Q: The target is ClpS, the ATP-dependent Clp protease adapter protein of Acinetobacter baylyi: MGDSQSDEPEGDIAVQTAPPELKRPPLYAVVLLNDDYTPMDFVIEILQQYFALNLDQATQVMLTVHYEGKGVAGVYPRDIAETKANQVNNYARSQGHPLLCQIEPKD

The starting binder is a nanobody: EVQLVESGGGVVQPGGSLRLSCAASGFTSSNNELYWYRQAAGIERELIASINVNGFTDYVDSVKGRFTISRDNSENTMYLQMNSLRAEDTGLYYCTAIEFKGEDVVLVPEYDYWGQGTLVTVSS

In silico complex, binder last:
Amino acid sequence: MGDSQSDEPEGDIAVQTAPPELKRPPLYAVVLLNDDYTPMDFVIEILQQYFALNLDQATQVMLTVHYEGKGVAGVYPRDIAETKANQVNNYARSQGHPLLCQIEPKD
Amino acid sequence: EVQLVESGGGVVQPGGSLRLSCAASGFTSSNNELYWYRQAAGIERELIASINVNGFTDYVDSVKGRFTISRDNSENTMYLQMNSLRAEDTGLYYCTAIEFKGEDVVLVPEYDYWGQGTLVTVSS
Repeated sequence: MGDSQSDEPEGDIAVQTAPPELKRPPLYAVVLLNDDYTPMDFVIEILQQYFALNLDQATQVMLTVHYEGKGVAGVYPRDIAETKANQVNNYARSQGHPLLCQIEPKD
Repeated sequence: EVQLVESGGGVVQPGGSLRLSCAASGFTSSNNELYWYRQAAGIERELIASINVNGFTDYVDSVKGRFTISRDNSENTMYLQMNSLRAEDTGLYYCTAIEFKGEDVVLVPEYDYWGQGTLVTVSS
């Protein structure tokens, strides 16, 4: 029996003494990048609405973006992180702001 | 332990409607986000709708205007109202969640292990 067969036809090898291996999806940080034009109140709005941060949390992240150049808005599996970033970028552009939202792998 | 149980699937004709339910239990924080996914045969699971604790929603383009996600936080239940159903909406539907506990993120399912889902079949 070759290796490729042991991967597909598991019925020929009835091993039920151990549970199947479970796999956690990789996580991504959704980050906001600083620019000189997007108002701070707009960044707070984004953080509260799209990431459900309270005012204190949103203010802390906004200040991190402003003073350190970028800040983490939230952590999600990849498909959700991509959707969040797209949502935020589309909304920012519709409001005339250059705010950039990106994803990065979470270490 | 957080558990999510889908229900409400069935067989409908094109143009018909269905309402899916997702009963949630076991959240230990008030901040969570809920999601609907679907999977057609031979295709990877697709995120189709989300709703956060504040009621803000998002949808994939293919369902915008036809599907409405909602949640009742008092009963820990999420719904997906599906109108104007099409053949391409056929598939297994799953609900998932993320629970936010300060800086911790808890995925539901916590592992890449999904339950049975609820089957929607759109056919004449």

Where does it sit?

A: All structures and outcomes here are computed, not measured. Numbering is sequential along each chain, with no antibody scheme. CDR1 and the framework meet target Asp79, Ile80 and Lys84, CDR2 reaches target Gln49 and Gln87, and CDR3 lies against target Val75, Tyr76 and Pro77. Substitutions are always in the binder, and each trial is compared with the best design so far.

Q: What do Asn52Leu and Glu110Asn do?

A: Asn52 in CDR2 hydrogen-bonds to the backbone of target Gln49, while Glu110 in CDR3 grazes target Arg24. Predicted affinity decreases sharply. Leu52 rests on target Tyr50 and Asn110 on target Arg24, but the pose shifts and hydrogen bonds to target Asp79 and Gln87 disappear. Leucine may remove a polar anchor.

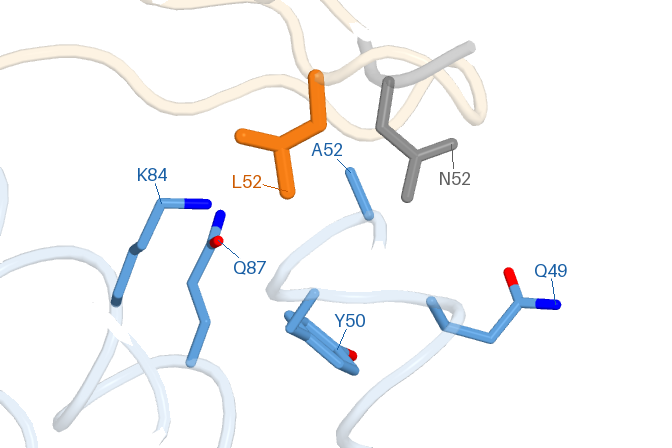
Asn52Leu near target Gln49 and Tyr50, with the old side chain gray, the new one orange and target residues blue. Dashes in these pictures mark polar contacts in a single prediction; only those that persist from model to model count as bonds in the text.

Q: What about Pro109Ala?

A: This CDR3 proline has no stable target contact. The change is predicted to bind better and is kept. The pose shifts, and Ala109 forms a backbone hydrogen bond with target Val75. Alanine has the amide hydrogen that proline lacks, which probably helps the loop pair with the target's strand.

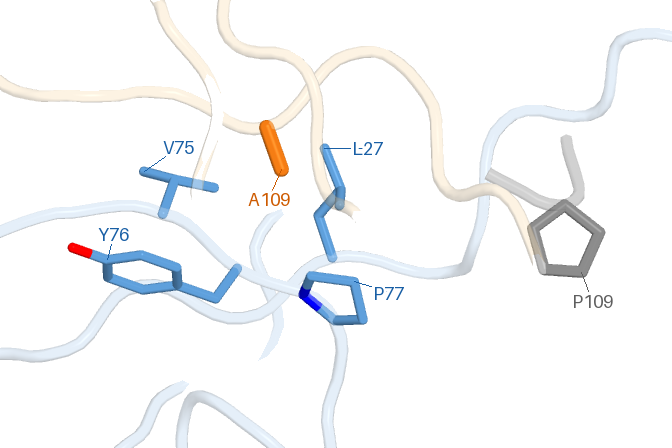
Pro109Ala near target Val75 and Tyr76, with the old binder laid onto the new pose.

Q: And Val53Thr, Thr57Ala, Asp58Leu and Leu107Tyr?

A: In CDR2, Val53 brushes target Ala52, Thr57 has no regular partner, and Asp58 hydrogen-bonds to target Gln87. Leu107 in CDR3 pairs backbones with target Val75. Predicted affinity is about the same, so none is kept. Leu58 meets target Tyr50, Lys84 and Gln87, and Tyr107 hydrogen-bonds to target Gln57. Lost CDR3 packing elsewhere may offset these gains.

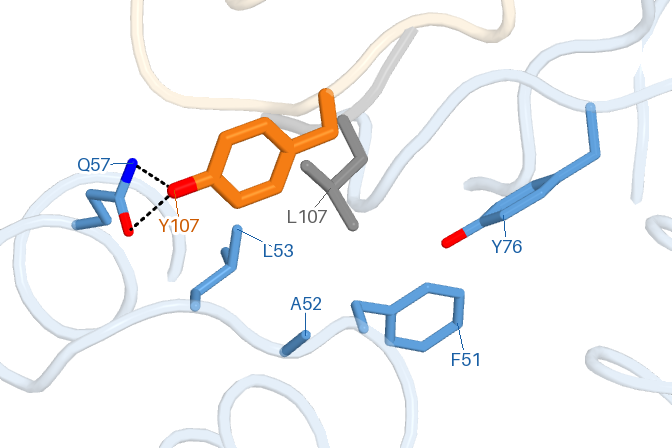
Leu107Tyr near target Leu53 and Gln57.

Q: How does Leu107Tyr fare alone?

A: Leu107 again starts with its backbone bond to target Val75. The prediction hardly moves, and leucine stays. Tyrosine keeps that bond and reaches target Leu53 and Gln57, but binder Val106 and Val105 lose their packing there, suggesting an even trade.

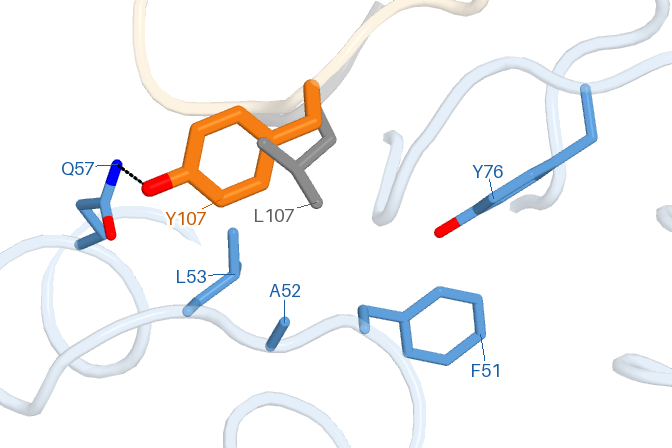
Leu107Tyr beside target Ala52, Leu53 and Gln57.

Q: What happens with Asn54Val and Tyr111Leu?

A: Asn54 in CDR2 hydrogen-bonds to the backbone of target Ala52, and Tyr111 in CDR3 lies against target Leu22. The pair is computed to be strongly unfavorable. Both contacts vanish, Val54 only skims the target, and the pose shifts. Either loss could contribute.

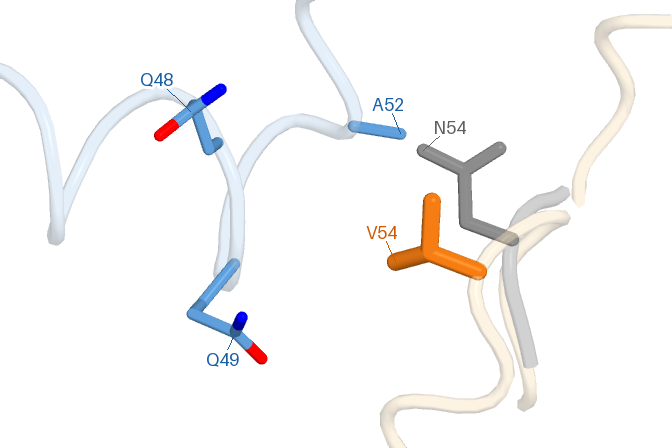
Asn54Val near target Gln48, Gln49 and Ala52.

Q: And Ile98Trp with Ala109Trp?

A: In CDR3, Ile98 sits against target Pro77 and Ile80, and Ala109 pairs with target Val75. This design is predicted to bind much worse. It cannot be placed reliably, so its contacts are unknown. Two bulky rings may not fit here.

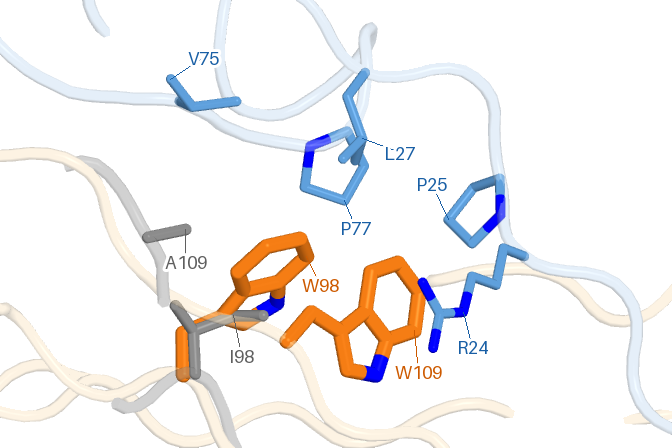
Ile98Trp and Ala109Trp near target Val75 and Pro77, with the old binder laid onto the new pose.

Q: What about Asp58His and Val106Lys?

A: Asp58 bonds to target Gln87, while Val106 in CDR3 nestles among target Leu53, Val72, Ala73 and Gly74. Predicted affinity decreases greatly. His58 keeps the hydrogen bond and adds target Tyr50, but Lys106 retains only target Val72. A charge probably suits that nonpolar patch poorly, though histidine may share the blame.

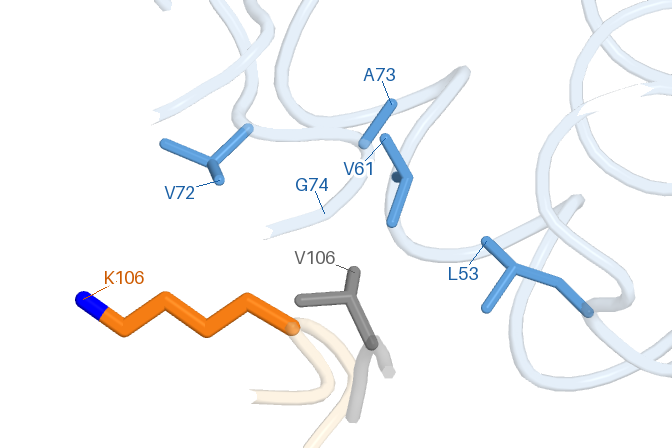
Val106Lys near target Leu53, Val72, Ala73 and Gly74.

Q: How about Leu107Tyr with Tyr111Phe?

A: Leu107 pairs with target Val75, and Tyr111 touches target Leu22. Predicted binding is essentially unchanged, and neither is kept. Tyr107 adds target Ala52 and Leu53, while Phe111 moves to target Glu21. Binder Phe56 loses target Tyr50, perhaps cancelling any gain.

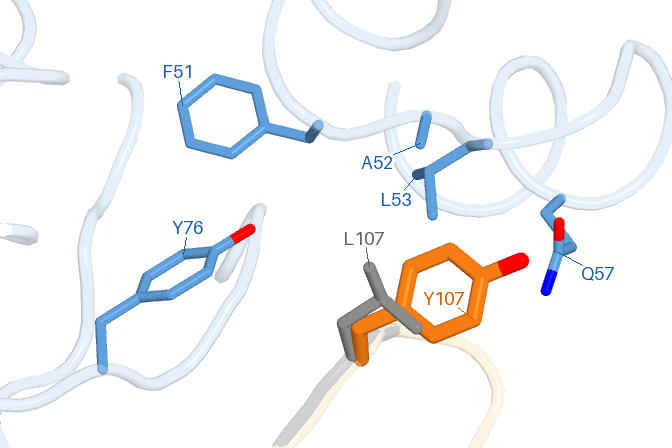
Leu107Tyr near target Ala52 and Leu53.

Q: What do Phe56Asn and Val108Tyr do?

A: Phe56 in CDR2 covers target Gln49 and Tyr50, and Val108 in CDR3 rests on target Val75. Together they are computed to be very unfavorable. Asn56 keeps both partners and adds hydrogen bonds to target Gln49, but Tyr108 scarcely reaches target Val75. Tyrosine may fit poorly beside the strand, or the lost phenyl ring may matter.

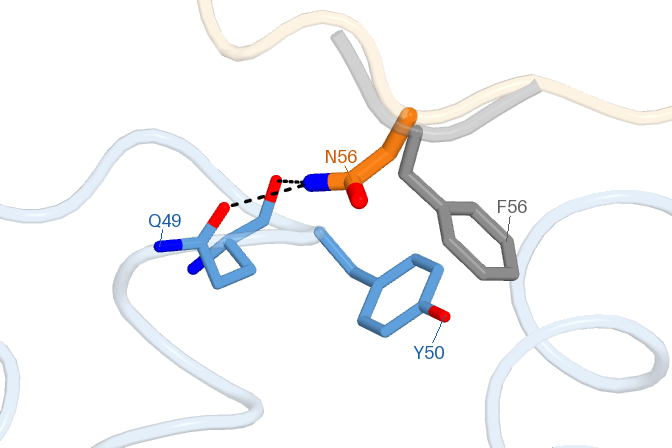
Phe56Asn near target Gln49 and Tyr50, with the old binder laid onto the new pose.

Q: And Asn52Ile, Asp58His, Ile98Phe and Asp112Trp?

A: Asn52 and Asp58 hydrogen-bond to target Gln49 and Gln87, respectively. Ile98 touches target Pro77 and Ile80, and Asp112 in CDR3 touches target Pro25. The combination is predicted to bind far worse. Ile52 loses the bond to target Gln49, which His58 takes up. Phe98 keeps its partners and Trp112 adds target Pro77, but binder Phe56 and Val106 lose packing. The added bulk may disturb the fit.

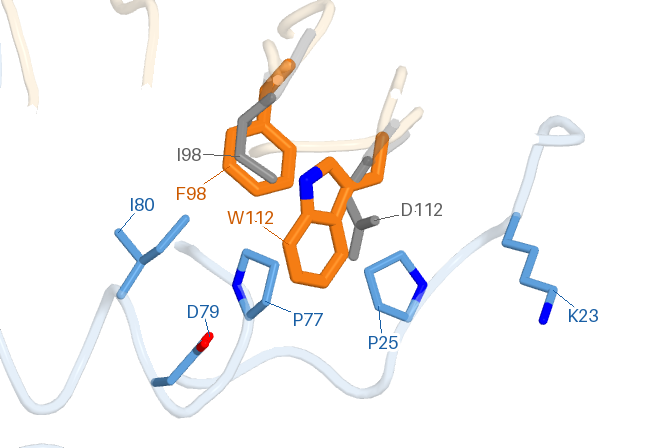
Asp112Trp and Ile98Phe near target Pro25, Pro77 and Ile80.

Q: What about Leu34Met and Asp58Leu?

A: Leu34 in CDR1 makes no lasting target contact, and Asp58 bonds to target Gln87. Predicted affinity increases, and both carry forward. Met34 stays off the interface, while Leu58 lies against target Tyr50 and Gln87. Nonpolar contact with the ring is a plausible cause, although Asp58Leu brings no net gain in its earlier combination.

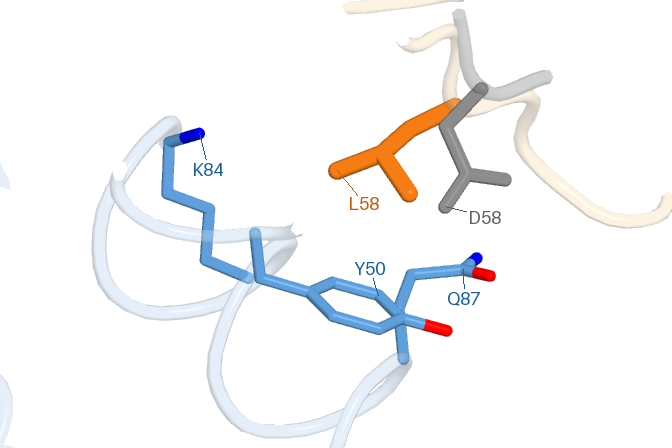
Asp58Leu near target Tyr50, Lys84 and Gln87.

Q: How does Ile98Leu fare?

A: Ile98 contacts target Pro77 and Ile80. The swap is computed to be neutral and is set aside. Leucine keeps both contacts, as expected for a similarly sized hydrophobic side chain.

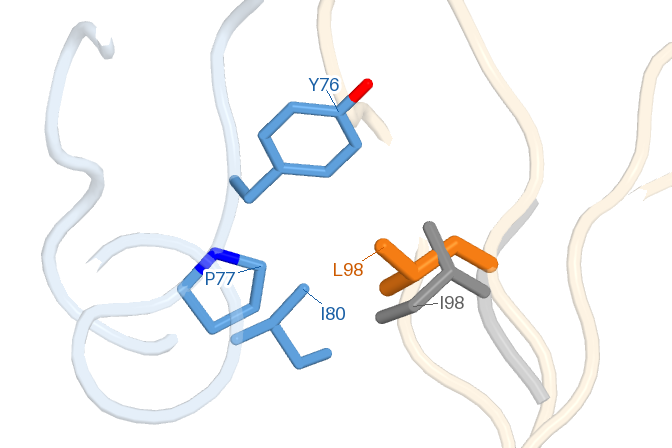
Ile98Leu near target Tyr76, Pro77 and Ile80.

Q: And Val105Gln?

A: Val105 in CDR3 touches target Gln57 and Gln60, with a backbone hydrogen bond to the former. Predicted affinity holds roughly steady, so valine stays. Glutamine settles against target Val61 instead, suggesting an adaptable position.

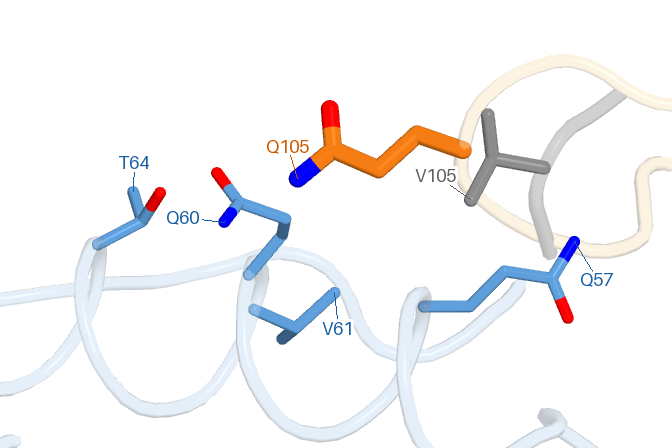
Val105Gln near target Gln57, Gln60 and Val61.

Q: What happens with Thr57Lys, Ile98Leu, Gly102Glu and Leu107Tyr?

A: Thr57 and CDR3's Gly102 lack stable partners, Ile98 touches target Pro77 and Ile80, and Leu107 pairs with target Val75. The result is predicted to bind better and becomes the best design so far. Lys57 remains free, and Leu98 preserves the packing. Glu102 and Tyr107 both hydrogen-bond to target Gln57, Tyr107 covers target Leu53, and binder Glu103 gains a salt bridge with target Lys106. Since Ile98Leu and Leu107Tyr are each neutral alone, Glu102 or the combination may be responsible.

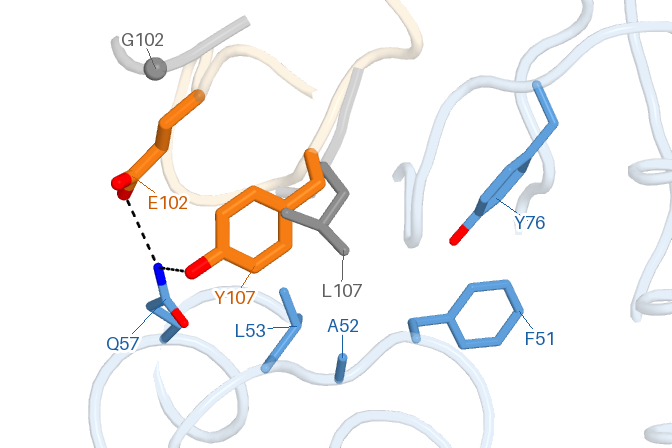
Leu107Tyr and Gly102Glu near target Leu53 and Gln57.

Q: What about Leu58Glu and Val108Ser?

A: Leu58 lies against target Tyr50 and Gln87, and Val108 against target Val75. Predicted affinity decreases. The new residues keep those partners, and Glu58 even hydrogen-bonds to target Tyr50, but binder Tyr59 loses its backbone bond to target Gln87. Stripping water from these polar groups may cost more than they return.

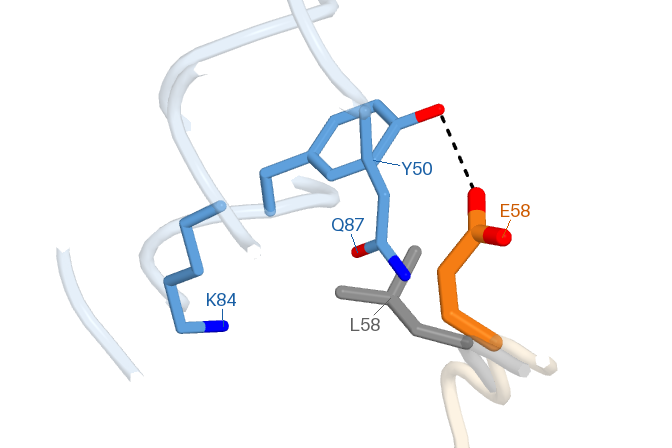
Leu58Glu near target Tyr50, Lys84 and Gln87.

Q: And Val106Leu with Tyr107Asn?

A: Val106 covers target Val72, Ala73 and Gly74, while the Tyr107 side chain engages target Leu53 and Gln57. This pair is computed to be unfavorable. Leu106 loses target Gly74, and Asn107 exchanges the ring's contacts for a bond to the backbone of target Phe51. Binder Glu102 and Glu103 also lose their partners, suggesting a less well seated loop.

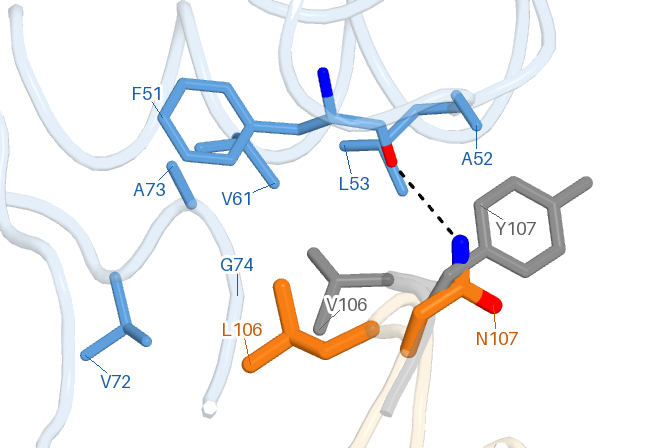
Val106Leu and Tyr107Asn near target Phe51, Leu53, Val72 and Gly74.

Q: How do Asn54Val and Tyr111Glu fare?

A: Asn54 now only grazes target Ala52, and Tyr111 target Arg24. Predicted affinity changes little, and neither is kept. Val54 remains peripheral, and Glu111 forms a salt bridge with target Arg24, possibly offset by binder Lys101 approaching that same positive charge.

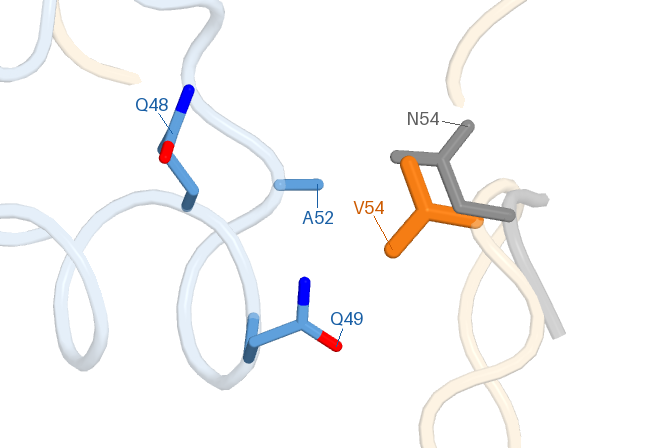
Asn54Val beside target Gln48, Gln49 and Ala52.

Q: What about Asn32Tyr, Lys57Ala, Phe100Leu and Val105Pro?

A: Asn32 in CDR1 and Lys57 have no steady partners. In CDR3, Phe100 touches target Tyr76, and Val105 target Gln60. The set is computed to be about neutral and is dropped. Tyr32 and Ala57 stay free, Leu100 keeps its contact, and Pro105 spans target Gln57, Gln60 and Val61. That may balance losing binder Glu103's salt bridge and binder Tyr107's side-chain hydrogen bond.

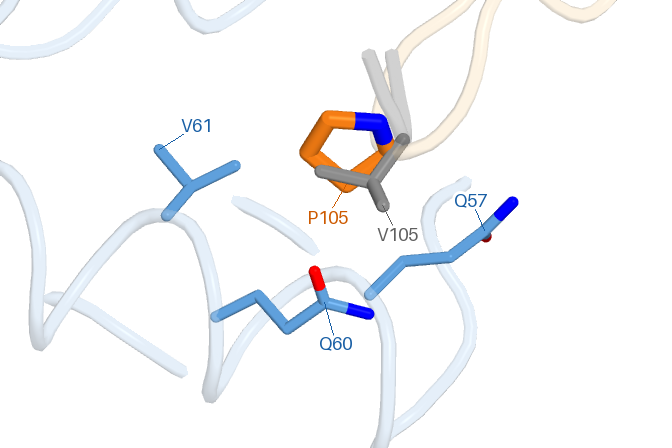
Val105Pro near target Gln57, Gln60 and Val61.

Q: And Ser29Phe, Val53Ser, Asn54Ile and Lys101Gly?

A: Ser29 in CDR1, Val53 in CDR2 and Lys101 in CDR3 make no consistent contact, and Asn54 brushes target Ala52. The design is predicted to bind worse. Phe29 and Gly101 stay clear, Ser53 skims target Ala52, and Ile54 meets target Gln49. These contacts do not explain the result, though binder Leu47 and Tyr107 lose some packing.

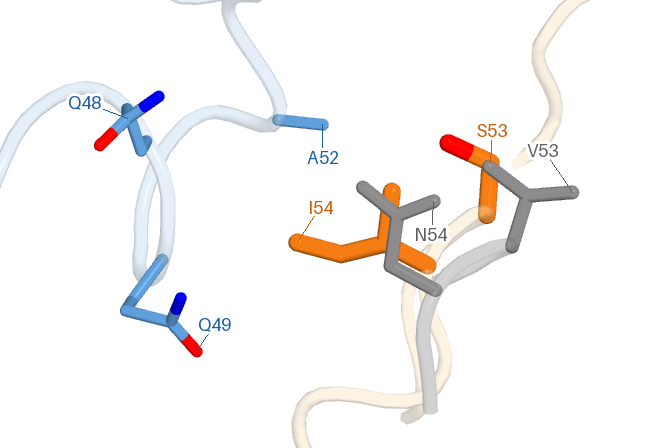
Asn54Ile and Val53Ser near target Gln48, Gln49 and Ala52.

Q: Which design is best overall?

A: The one carrying Leu34Met, Thr57Lys, Asp58Leu, Ile98Leu, Gly102Glu, Leu107Tyr and Pro109Ala is predicted to bind far better than the start, with a confidently modelled interface: EVQLVESGGGVVQPGGSLRLSCAASGFTSSNNEMYWYRQAAGIERELIASINVNGFKLYVDSVKGRFTISRDNSENTMYLQMNSLRAEDTGLYYCTALEFKEEDVVYVAEYDYWGQGTLVTVSS

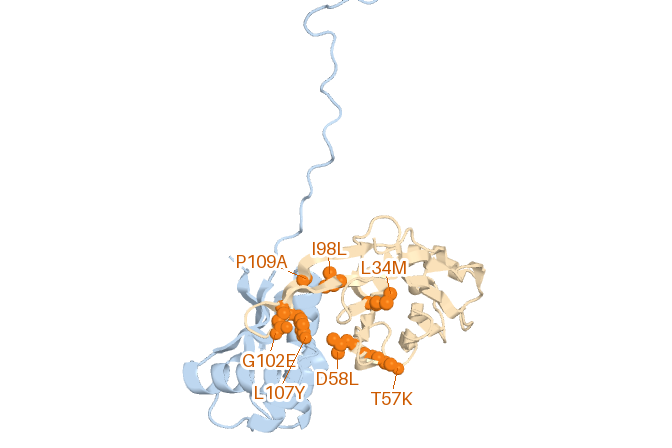
The final complex, with the target pale blue, the binder pale orange and substituted side chains as orange spheres.

Q: What does this target want from a binder?

A: The predictions favor a CDR3 that pairs backbones with target Val75 through positions 107 and 109, with alanine rather than proline at 109. Around that pairing, they favor valines at 106 and 108, leucine or isoleucine at 98, and a hydrophobic residue at 100. Binder Glu102 and Tyr107 together suit target Gln57, while position 105 tolerates variety.

In CDR2, they favor Asn52 against the backbone of target Gln49, with Phe56 and Leu58 around target Tyr50. Binder Glu33, Tyr35, Tyr37 and Leu47 hold the target helix bearing Asp79, Ile80 and Lys84, though no trial varies them.

They disfavor combinations that put aromatic bulk at 98, 108 or 109, lysine at 106, aliphatic residues at 52, or glutamate at 58 with serine at 108. Those substitutions all come in groups, so their individual costs remain uncertain.